# Point mutations in a nanobody designed against an AbiEi family antitoxin

## The starting design

The starting design was a 117-residue nanobody (VHH) modelled against a bacterial protein containing a type IV toxin-antitoxin system AbiEi family antitoxin domain. It sat mainly on the target's loops. All structures and effects described here were predicted, and none was measured.

Target sequence: MESIAHKIENRIKGFGRGKIFFADDFLDLGSSDAIRQTLLRLTKSGVIIRVAQGIYCYPEIDETLGLGVIYPTDIQIAEALAERSHSKIVPTGDYALNVLGLSTQVPLNSVFLTNGKSRRISVSGNRSITFKNTAPRNLAFTNRLAMLVNSALKSIKNVNVTPKQTDHIYYLLRQEKKEDVLVDLKLMPVWIRKIVQNAYE

Starting nanobody: QLQLVESGGGLVQAGGSLRLSCTASGSIGQAGWFRQGPGKEREFVAVINWDGDWRYYVDSVKGRFTISRDNAKNTLYLQMNSLKSEDTAVYYCAAIVVEGGKQVEYWGKGTRVTVSS

Structure prediction before any mutation:
């Protein structure tokens, strides 16, 4: 007979490395207390990492440099939460700039726009993930890169956009099918629309 | 592009101490120190996680070397005490960096440490 602890560990390994999962994913296997104790033991032994209360990762291991456990990014954590709540998100502020490759800085508080409830989640290392409810049009994009570009450019503001930033945005947009991006133009302010159209001229 | 720059290397007598620094031009995640001695392959020395609450060392340096970090300054440190001649090497920092939403590996160019008897 396989113990509850072995069943939980096997399910975690079955997710595959890099997967973010939740304590509640095991409620069919045992009591909340048994699950909590199992996850604590696996965290202490280094099999999994705890990224926030009730939120865990079966981490990837860096074999190339030998740096060990690779912690998940804030967008990986936020997307796992959004998937669970059936909500839609996009990074904004300084984190949107990092995700687009416009900044090498990762903020201590990563902000996401959401169609769900606003909330703030403390993650390990004195960091936080903040979800801010936003107008539906900001999330109504069909192309995810277009949505991110719109969010990032709004965070920069028109008067502050540099040629280096627009050149990088052009590079990213040109990796997408023009038609898939241009269908979302109507969701953008006029000044963002002009920048996006210029990628294809 | 993120840059990693090591400093603090030099000549030191056996039994002495040095502190290496690795300053990044942006935020770094999990990071560590490696070294390459004369005629040897590069070897792992120490690693520290993002927030500094987990560290691991190669056995030959345990108790003598301490890895630490200051995330406000984007800087990684290696305090090296009780240095031995076999610690002579070029020391490299390496880090996993979030770049474009993906984790990418970067290396510094190295700093030379020579331990004389």
């Amino acid at each position: 007979m396989e113990s509850i602890a072995h069943k939980i560990e096997n399910r975690i390994k079955g997710f595959g490395r890099g997967k973010i999962f939740f304590a509640d994913d095991f409620l069919d296997l045992g009591s909340s207390d048994a699950i909590r104790q199992t996850l604590l033991r696996l965290t202490k032994s280094g099999v999994i990492i705890r990224v926030a209360q009730g939120i865990y990762c079966y981490p990837e291991i860096d074999e190339t440099l030998g740096l060990g456990v690779i912690y998940p990014t804030d967008i990986q954590i936020a997307e796992a939460l959004a998937e669970r709540s059936h909500s839609k998100i996009v990074p904004t502020g300084d984190y949107a700039l990092n995700v687009l490759g416009l900044s090498t800085q990762v903020p201590l508080n990563s902000v996401f726009l959401t169609n769900g409830k606003s909330r703030r989640i403390s993650v390990s290392g004195n960091r936080s993930i903040t979800f801010k409810n936003t107008a539906p049009r900001n999330l109504a994009f069909t192309n995810r890169l277009a949505m991110l570009v719109n969010s990032a450019l709004k965070s920069i503001k028109n008067v502050n956009v540099t040629p280096k930033q627009t050149d990088h945005i052009y590079y990213l947009l040109r990796q997408e099918k023009k038609e898939d991006v241009l269908v979302d133009l109507k969701l953008m302010p006029v000044w963002i629309r002009k920048i996006v159209q210029n990628a294809y001229e | 592009q993120l840059q990693l720059v090591e400093s603090g290397g030099g000549l030191v007598q056996a039994g002495g101490s040095l502190r290496l620094s690795c300053t990044a031009s942006g935020s770094i995640g999990q990071a560590g120190w490696f070294r390459q001695g004369p005629g040897k392959e590069r070897e792992f020395v120490a690693v520290i996680n993002w927030d500094g609450d987990w560290r691991y060392y190669v056995d030959s340096v345990k108790g003598r070397f301490t890895i630490s970090r200051d995330n406000a300054k984007n800087t990684l440190y290696l305090q090296m005490n009780s240095l031995k001649s076999e610690d002579t090497a070029v020391y490299y920092c390496a880090a996993i960096v979030v770049e474009g939403g993906k984790q990418v590996e970067y290396w510094g160019k190295g700093t030379r440490v020579t331990v004389s008897s």

Residues are numbered sequentially along each chain, without an antibody scheme. The nanobody's Phe34, Val47, Ile96, Glu105 and Trp107 gathered around the target loop bearing Leu65 and Leu67, while its Gln30 and Gln103 hydrogen-bonded to the target backbone nearby. Its Ser25 and Ser27 held a second target loop, from Thr104 to Val106, and its Trp50 and Asp51 rested against target Gly125.

Each step tested one nanobody mutation against the reference, the best design up to that point.

## Step 1: glutamine 30 to leucine

Mutating glutamine 30 to leucine was expected to reduce affinity. Gln30 had rested on target Leu67 and hydrogen-bonded to the backbone of Leu67 and Val69, whereas the variant could not be placed reliably. Leucine has no side-chain amide, so the loss of those bonds was a likely cause.

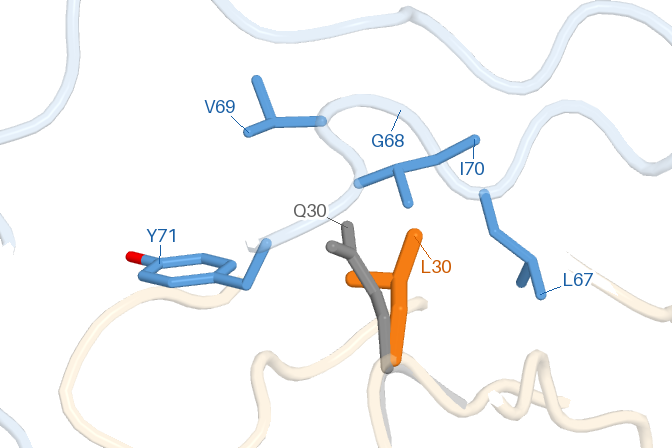
Glutamine 30 (gray) to leucine (orange), overlaid on the reference pose, with target Leu67 to Tyr71 in blue. Here and below, any dashes link polar atoms that lie close in one sampled model; only those that persist from model to model count as bonds in the text.

## Step 2: serine 27 to arginine

The calculation disfavored serine 27 to arginine. Ser27 had paired its backbone with that of target Thr104, lain against Gln105 and Val106, and hydrogen-bonded to the Val106 backbone. No dependable pose emerged with arginine, which was probably too long for such a close approach.

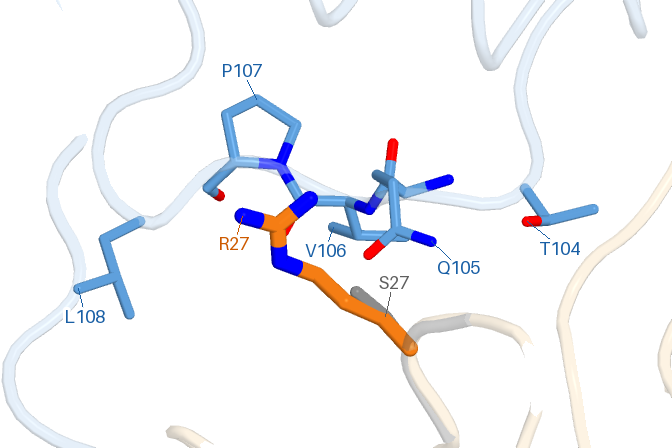
Serine 27 to arginine, overlaid on the reference pose beside target Thr104 to Leu108.

## Step 3: tryptophan 50 to tyrosine

Changing tryptophan 50 to tyrosine increased predicted affinity. Tryptophan had leaned on target Gly125 and Arg127, while tyrosine only grazed Leu108 and Gly125. These contacts did not explain the gain, although the smaller ring may have been easier to accommodate. The variant became the reference.

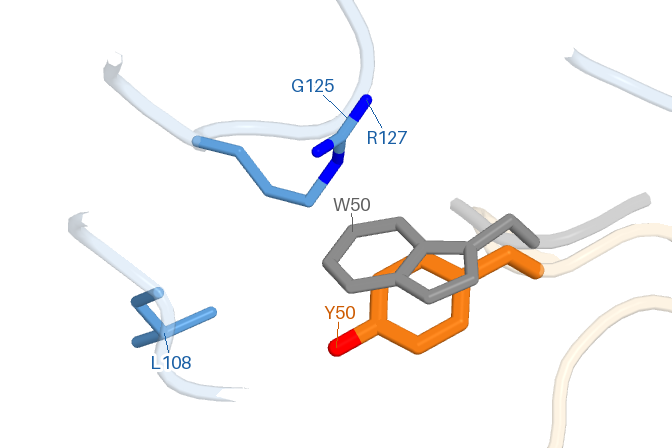
Tryptophan 50 to tyrosine, with target Leu108, Gly125 and Arg127.

## Step 4: glutamate 105 to isoleucine

Predicted affinity decreased sharply on mutating glutamate 105 to isoleucine. Glu105 had contacted target Thr64 and Leu65, close to the like charge of Asp62. Isoleucine removed that potential repulsion, yet the complex became uncertain. A branched, nonpolar side chain may have suited this partly polar spot less well than flexible glutamate.

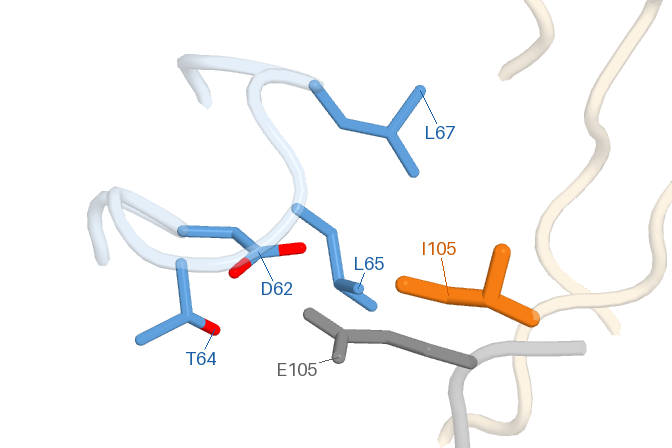
Glutamate 105 to isoleucine, with target Asp62, Thr64, Leu65 and Leu67.

## Step 5: serine 27 to glutamate

Serine 27 to glutamate was strongly disfavored by the calculation. Serine's close fit against target Thr104 to Val106 gave way to an unresolved binding mode. Because long side chains of either charge fared poorly here, size or the missing hydroxyl seemed a better explanation than the sign of the charge.

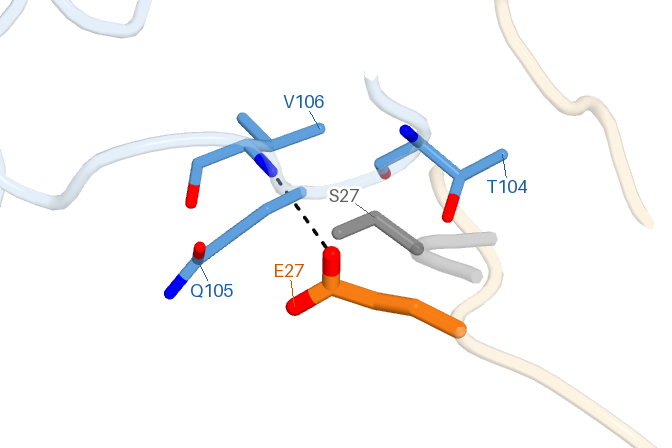
Serine 27 to glutamate, with target Thr104, Gln105 and Val106.

## Step 6: valine 98 to isoleucine

Mutating valine 98 to isoleucine was expected to hurt considerably. Valine had sat against target Thr73, and the variant had no trustworthy placement. The contacts offered little explanation for so large an effect from one added methylene group, though extra bulk near the backbone may have fitted poorly.

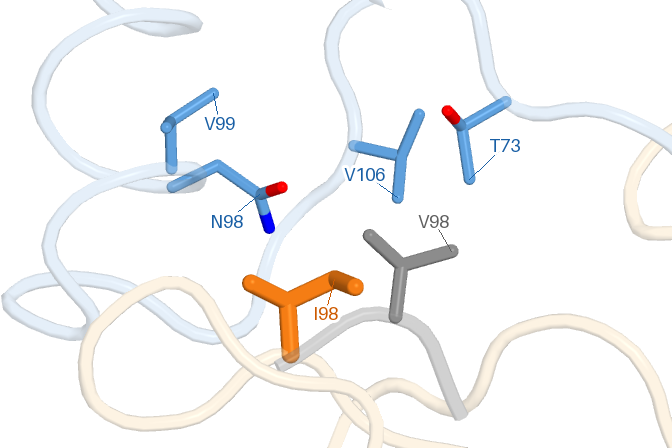
Valine 98 to isoleucine, with target Thr73, Asn98, Val99 and Val106.

## Step 7: isoleucine 96 to arginine

Isoleucine 96 to arginine was expected to reduce affinity greatly. Ile96 had nestled against target Asp62, Leu67 and Ile70. Arginine could in principle pair with the aspartate, but no convincing complex was obtained. Placing a long, charged group among hydrophobic residues was presumably costly.

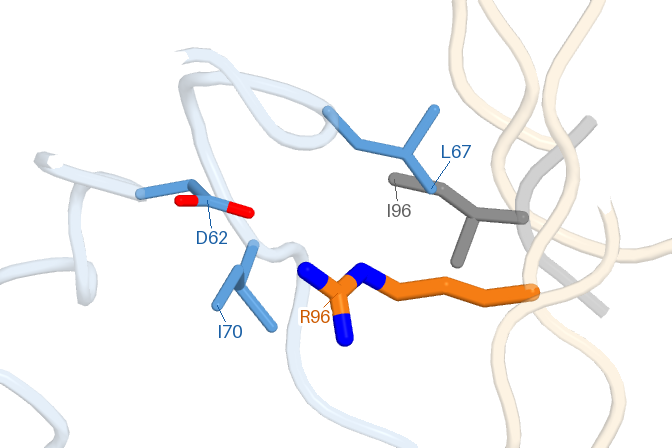
Isoleucine 96 to arginine, with target Asp62, Leu67 and Ile70.

## Step 8: glycine 26 to aspartate

Changing glycine 26 to aspartate decreased predicted affinity. Glycine had only brushed target Thr104 and Gln105, whereas aspartate pressed against Thr104 and hydrogen-bonded to it. The pose shifted, giving nanobody Ser27 and Gln30 new contacts but breaking the backbone hydrogen bonds from Ser25 to target Thr104 and Gln105, and from Ser27 to Thr104. Those losses apparently outweighed the gains.

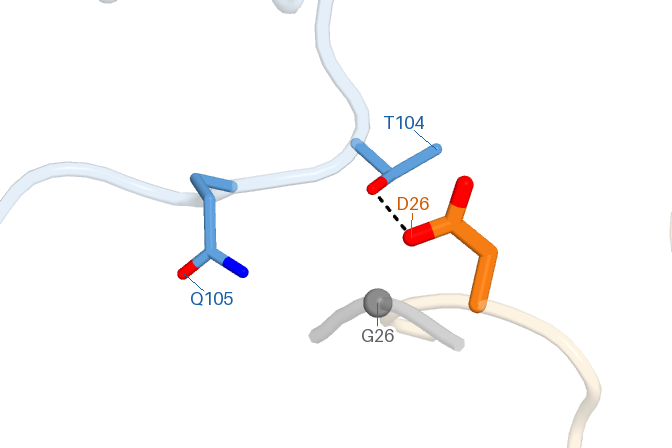
Glycine 26 to aspartate, with target Thr104 and Gln105.

## Step 9: aspartate 51 to asparagine

The calculation heavily disfavored aspartate 51 to asparagine. Asp51 had lain against target Gly125, but the variant's position on the target was left in doubt. The two side chains are nearly the same size, which suggested that the carboxylate's charge or hydrogen-bonding pattern mattered.

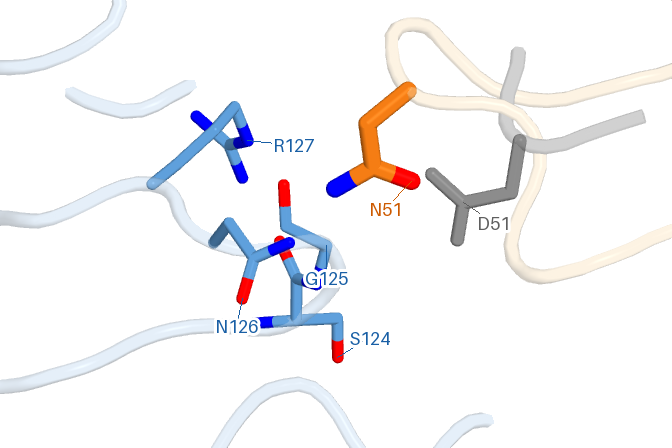
Aspartate 51 to asparagine, with target Ser124 to Arg127.

## Step 10: valine 98 to glutamine

Valine 98 to glutamine was expected to enhance affinity greatly. Where valine had contacted only target Thr73, glutamine also reached Val106 and hydrogen-bonded to Tyr95 and the backbone of Asp74. Nanobody Gly101 gained a backbone hydrogen bond to target Thr73, although Ile96 lost touch with target Ile70. A slender side chain ending in an amide appeared to reach polar partners that neither valine nor isoleucine could satisfy. This variant, carrying Tyr50 and Gln98, became the reference.

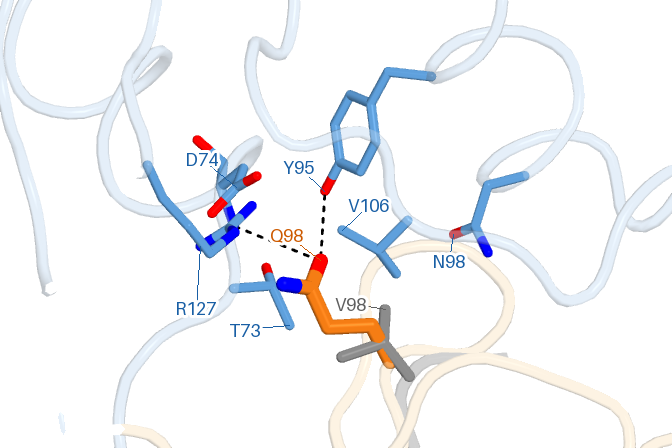
Valine 98 to glutamine, with target Thr73, Asp74, Tyr95 and Val106.

## Step 11: glycine 101 to leucine

Predicted affinity decreased steeply with glycine 101 to leucine. The glycine backbone had hydrogen-bonded to target Thr73, while leucine met Arg144, Leu145 and Leu148 in a shifted pose. Nanobody Ser27 and Gln30 picked up contacts, but Ser25 and Ser27 lost the same backbone bonds as in step 8. Accommodating leucine may have drawn the nanobody out of register.

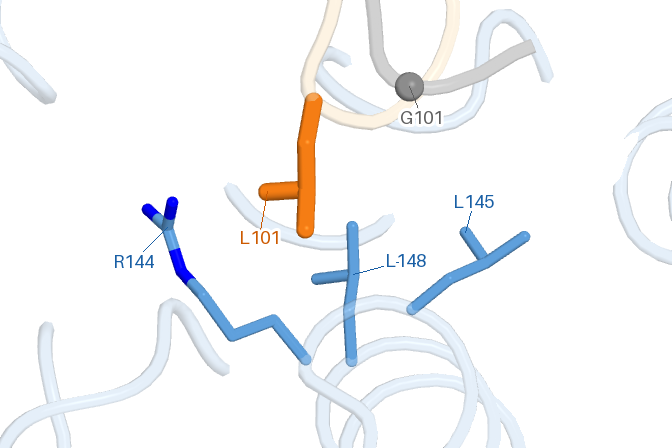
Glycine 101 to leucine, with the reference nanobody overlaid on the variant's pose near target Arg144, Leu145 and Leu148.

## Step 12: glycine 32 to asparagine

Mutating glycine 32 to asparagine was expected to hurt substantially. Glycine had scarcely met target Leu67, and asparagine hydrogen-bonded to its backbone. The nanobody moved, bringing its Gln30 to target Ile70 and Tyr71 and its Phe34 to target Gly66. The backbone bonds of nanobody Ser25 and Ser27 were again lost, and the added contacts seemingly could not compensate.

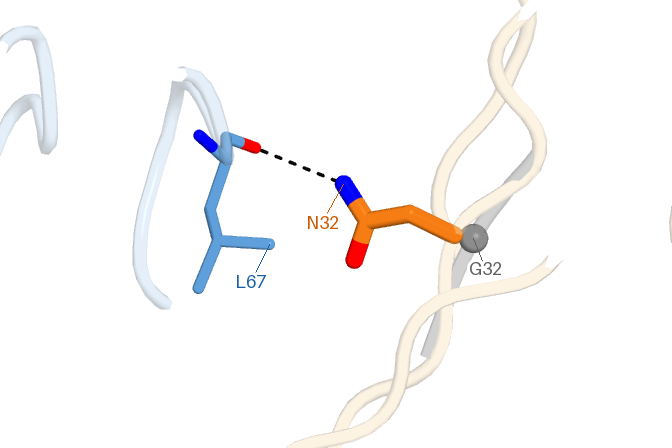
Glycine 32 to asparagine, with the reference nanobody overlaid on the variant's pose beside target Leu67.

## Step 13: glycine 100 to glutamate

Glycine 100 to glutamate was disfavored by the calculation. In the reference, glycine had made only glancing contact with target Asn98 and Val99, while glutamate lay against the target's Gly101. This exchange did not account for the result, though the nanobody loop may have depended on glycine's flexibility.

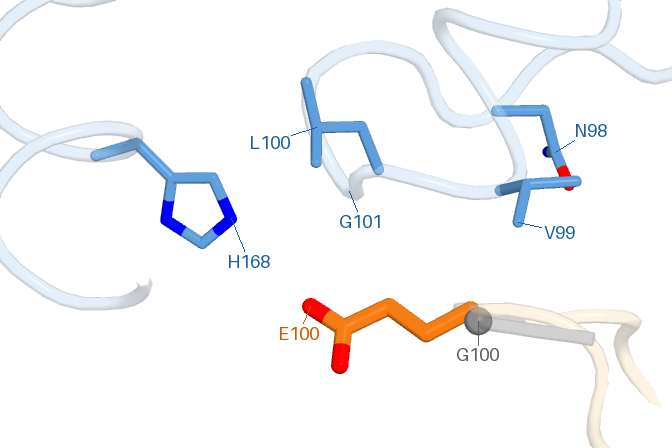
Glycine 100 to glutamate, with target Asn98 to Gly101 and His168.

## Step 14: aspartate 51 to serine

Changing aspartate 51 to serine was expected to reduce affinity markedly. Asp51 had contacted target Ser124 and hydrogen-bonded to the Gly125 backbone, whereas the shorter serine hardly reached Gly125. The hydrogen bonds from nanobody Gln98 to target Asp74 and from nanobody Gly101 to target Thr73 also disappeared. Together with the asparagine result, this suggested that both the reach and the chemistry of aspartate counted.

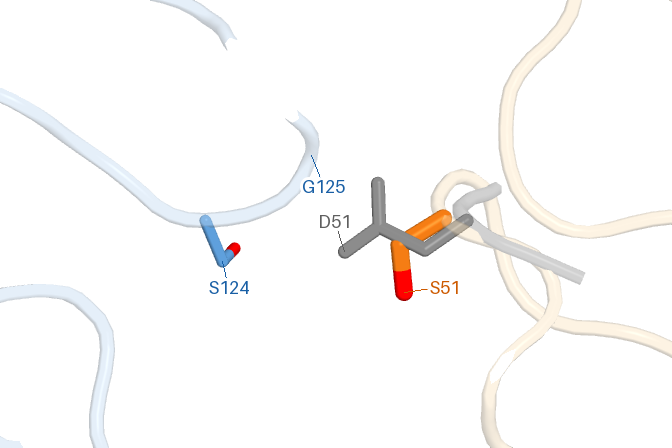
Aspartate 51 to serine, with target Ser124 and Gly125.

## Step 15: lysine 102 to glutamate

Lysine 102 to glutamate brought a large decrease in predicted affinity. Lysine had merely skimmed target Thr73, yet the variant gave no reliable arrangement with the target. Direct contacts did not explain this, and the charge reversal may have altered the loop's shape or longer-range electrostatics.

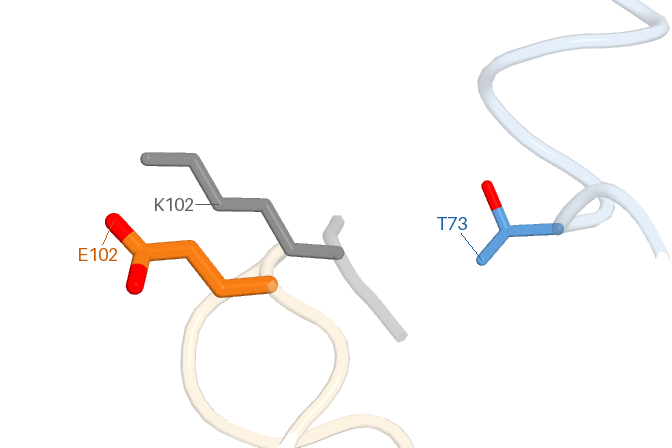
Lysine 102 to glutamate, with target Thr73.

## The final design

The best design of the series combined tryptophan 50 to tyrosine with valine 98 to glutamine. The calculation strongly favored it over the start, and its interface was modelled with confidence. In this complex, nanobody Tyr50 rested against target Arg127.

Final nanobody: QLQLVESGGGLVQAGGSLRLSCTASGSIGQAGWFRQGPGKEREFVAVINYDGDWRYYVDSVKGRFTISRDNAKNTLYLQMNSLKSEDTAVYYCAAIVQEGGKQVEYWGKGTRVTVSS

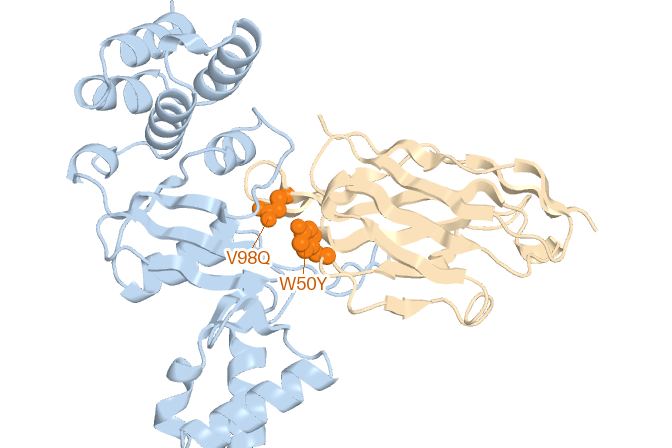
The whole final complex, with the target in pale blue, the nanobody in pale orange and its Tyr50 and Gln98 side chains as orange spheres.

## What the predictions favored for this target

The predictions favored a nanobody that covered target Leu65 and Leu67 with largely hydrophobic side chains and hydrogen-bonded to the surrounding backbone. Nanobody Phe34, Val47, Ile96 and Trp107 supplied that cover, although only Ile96 was varied. Glutamine was preferred at nanobody positions 30 and 98, where an amide could reach the target backbone, and the untested Gln103 played a similar part. Elsewhere on the nanobody, the preferences were a small serine at 27, tyrosine over tryptophan at 50, aspartate at 51, lysine over glutamate at 102 and glutamate over isoleucine at 105.

The calculation disfavored long, charged side chains at nanobody positions 27 and 96, aliphatic ones at 30, 98 and 105, and each replacement tried for glycines 26, 32, 100 and 101. A new local contact was a poor trade whenever the pose shifted and the backbone hydrogen bonds from nanobody Ser25 and Ser27 to the target loop at Thr104 and Gln105 were lost.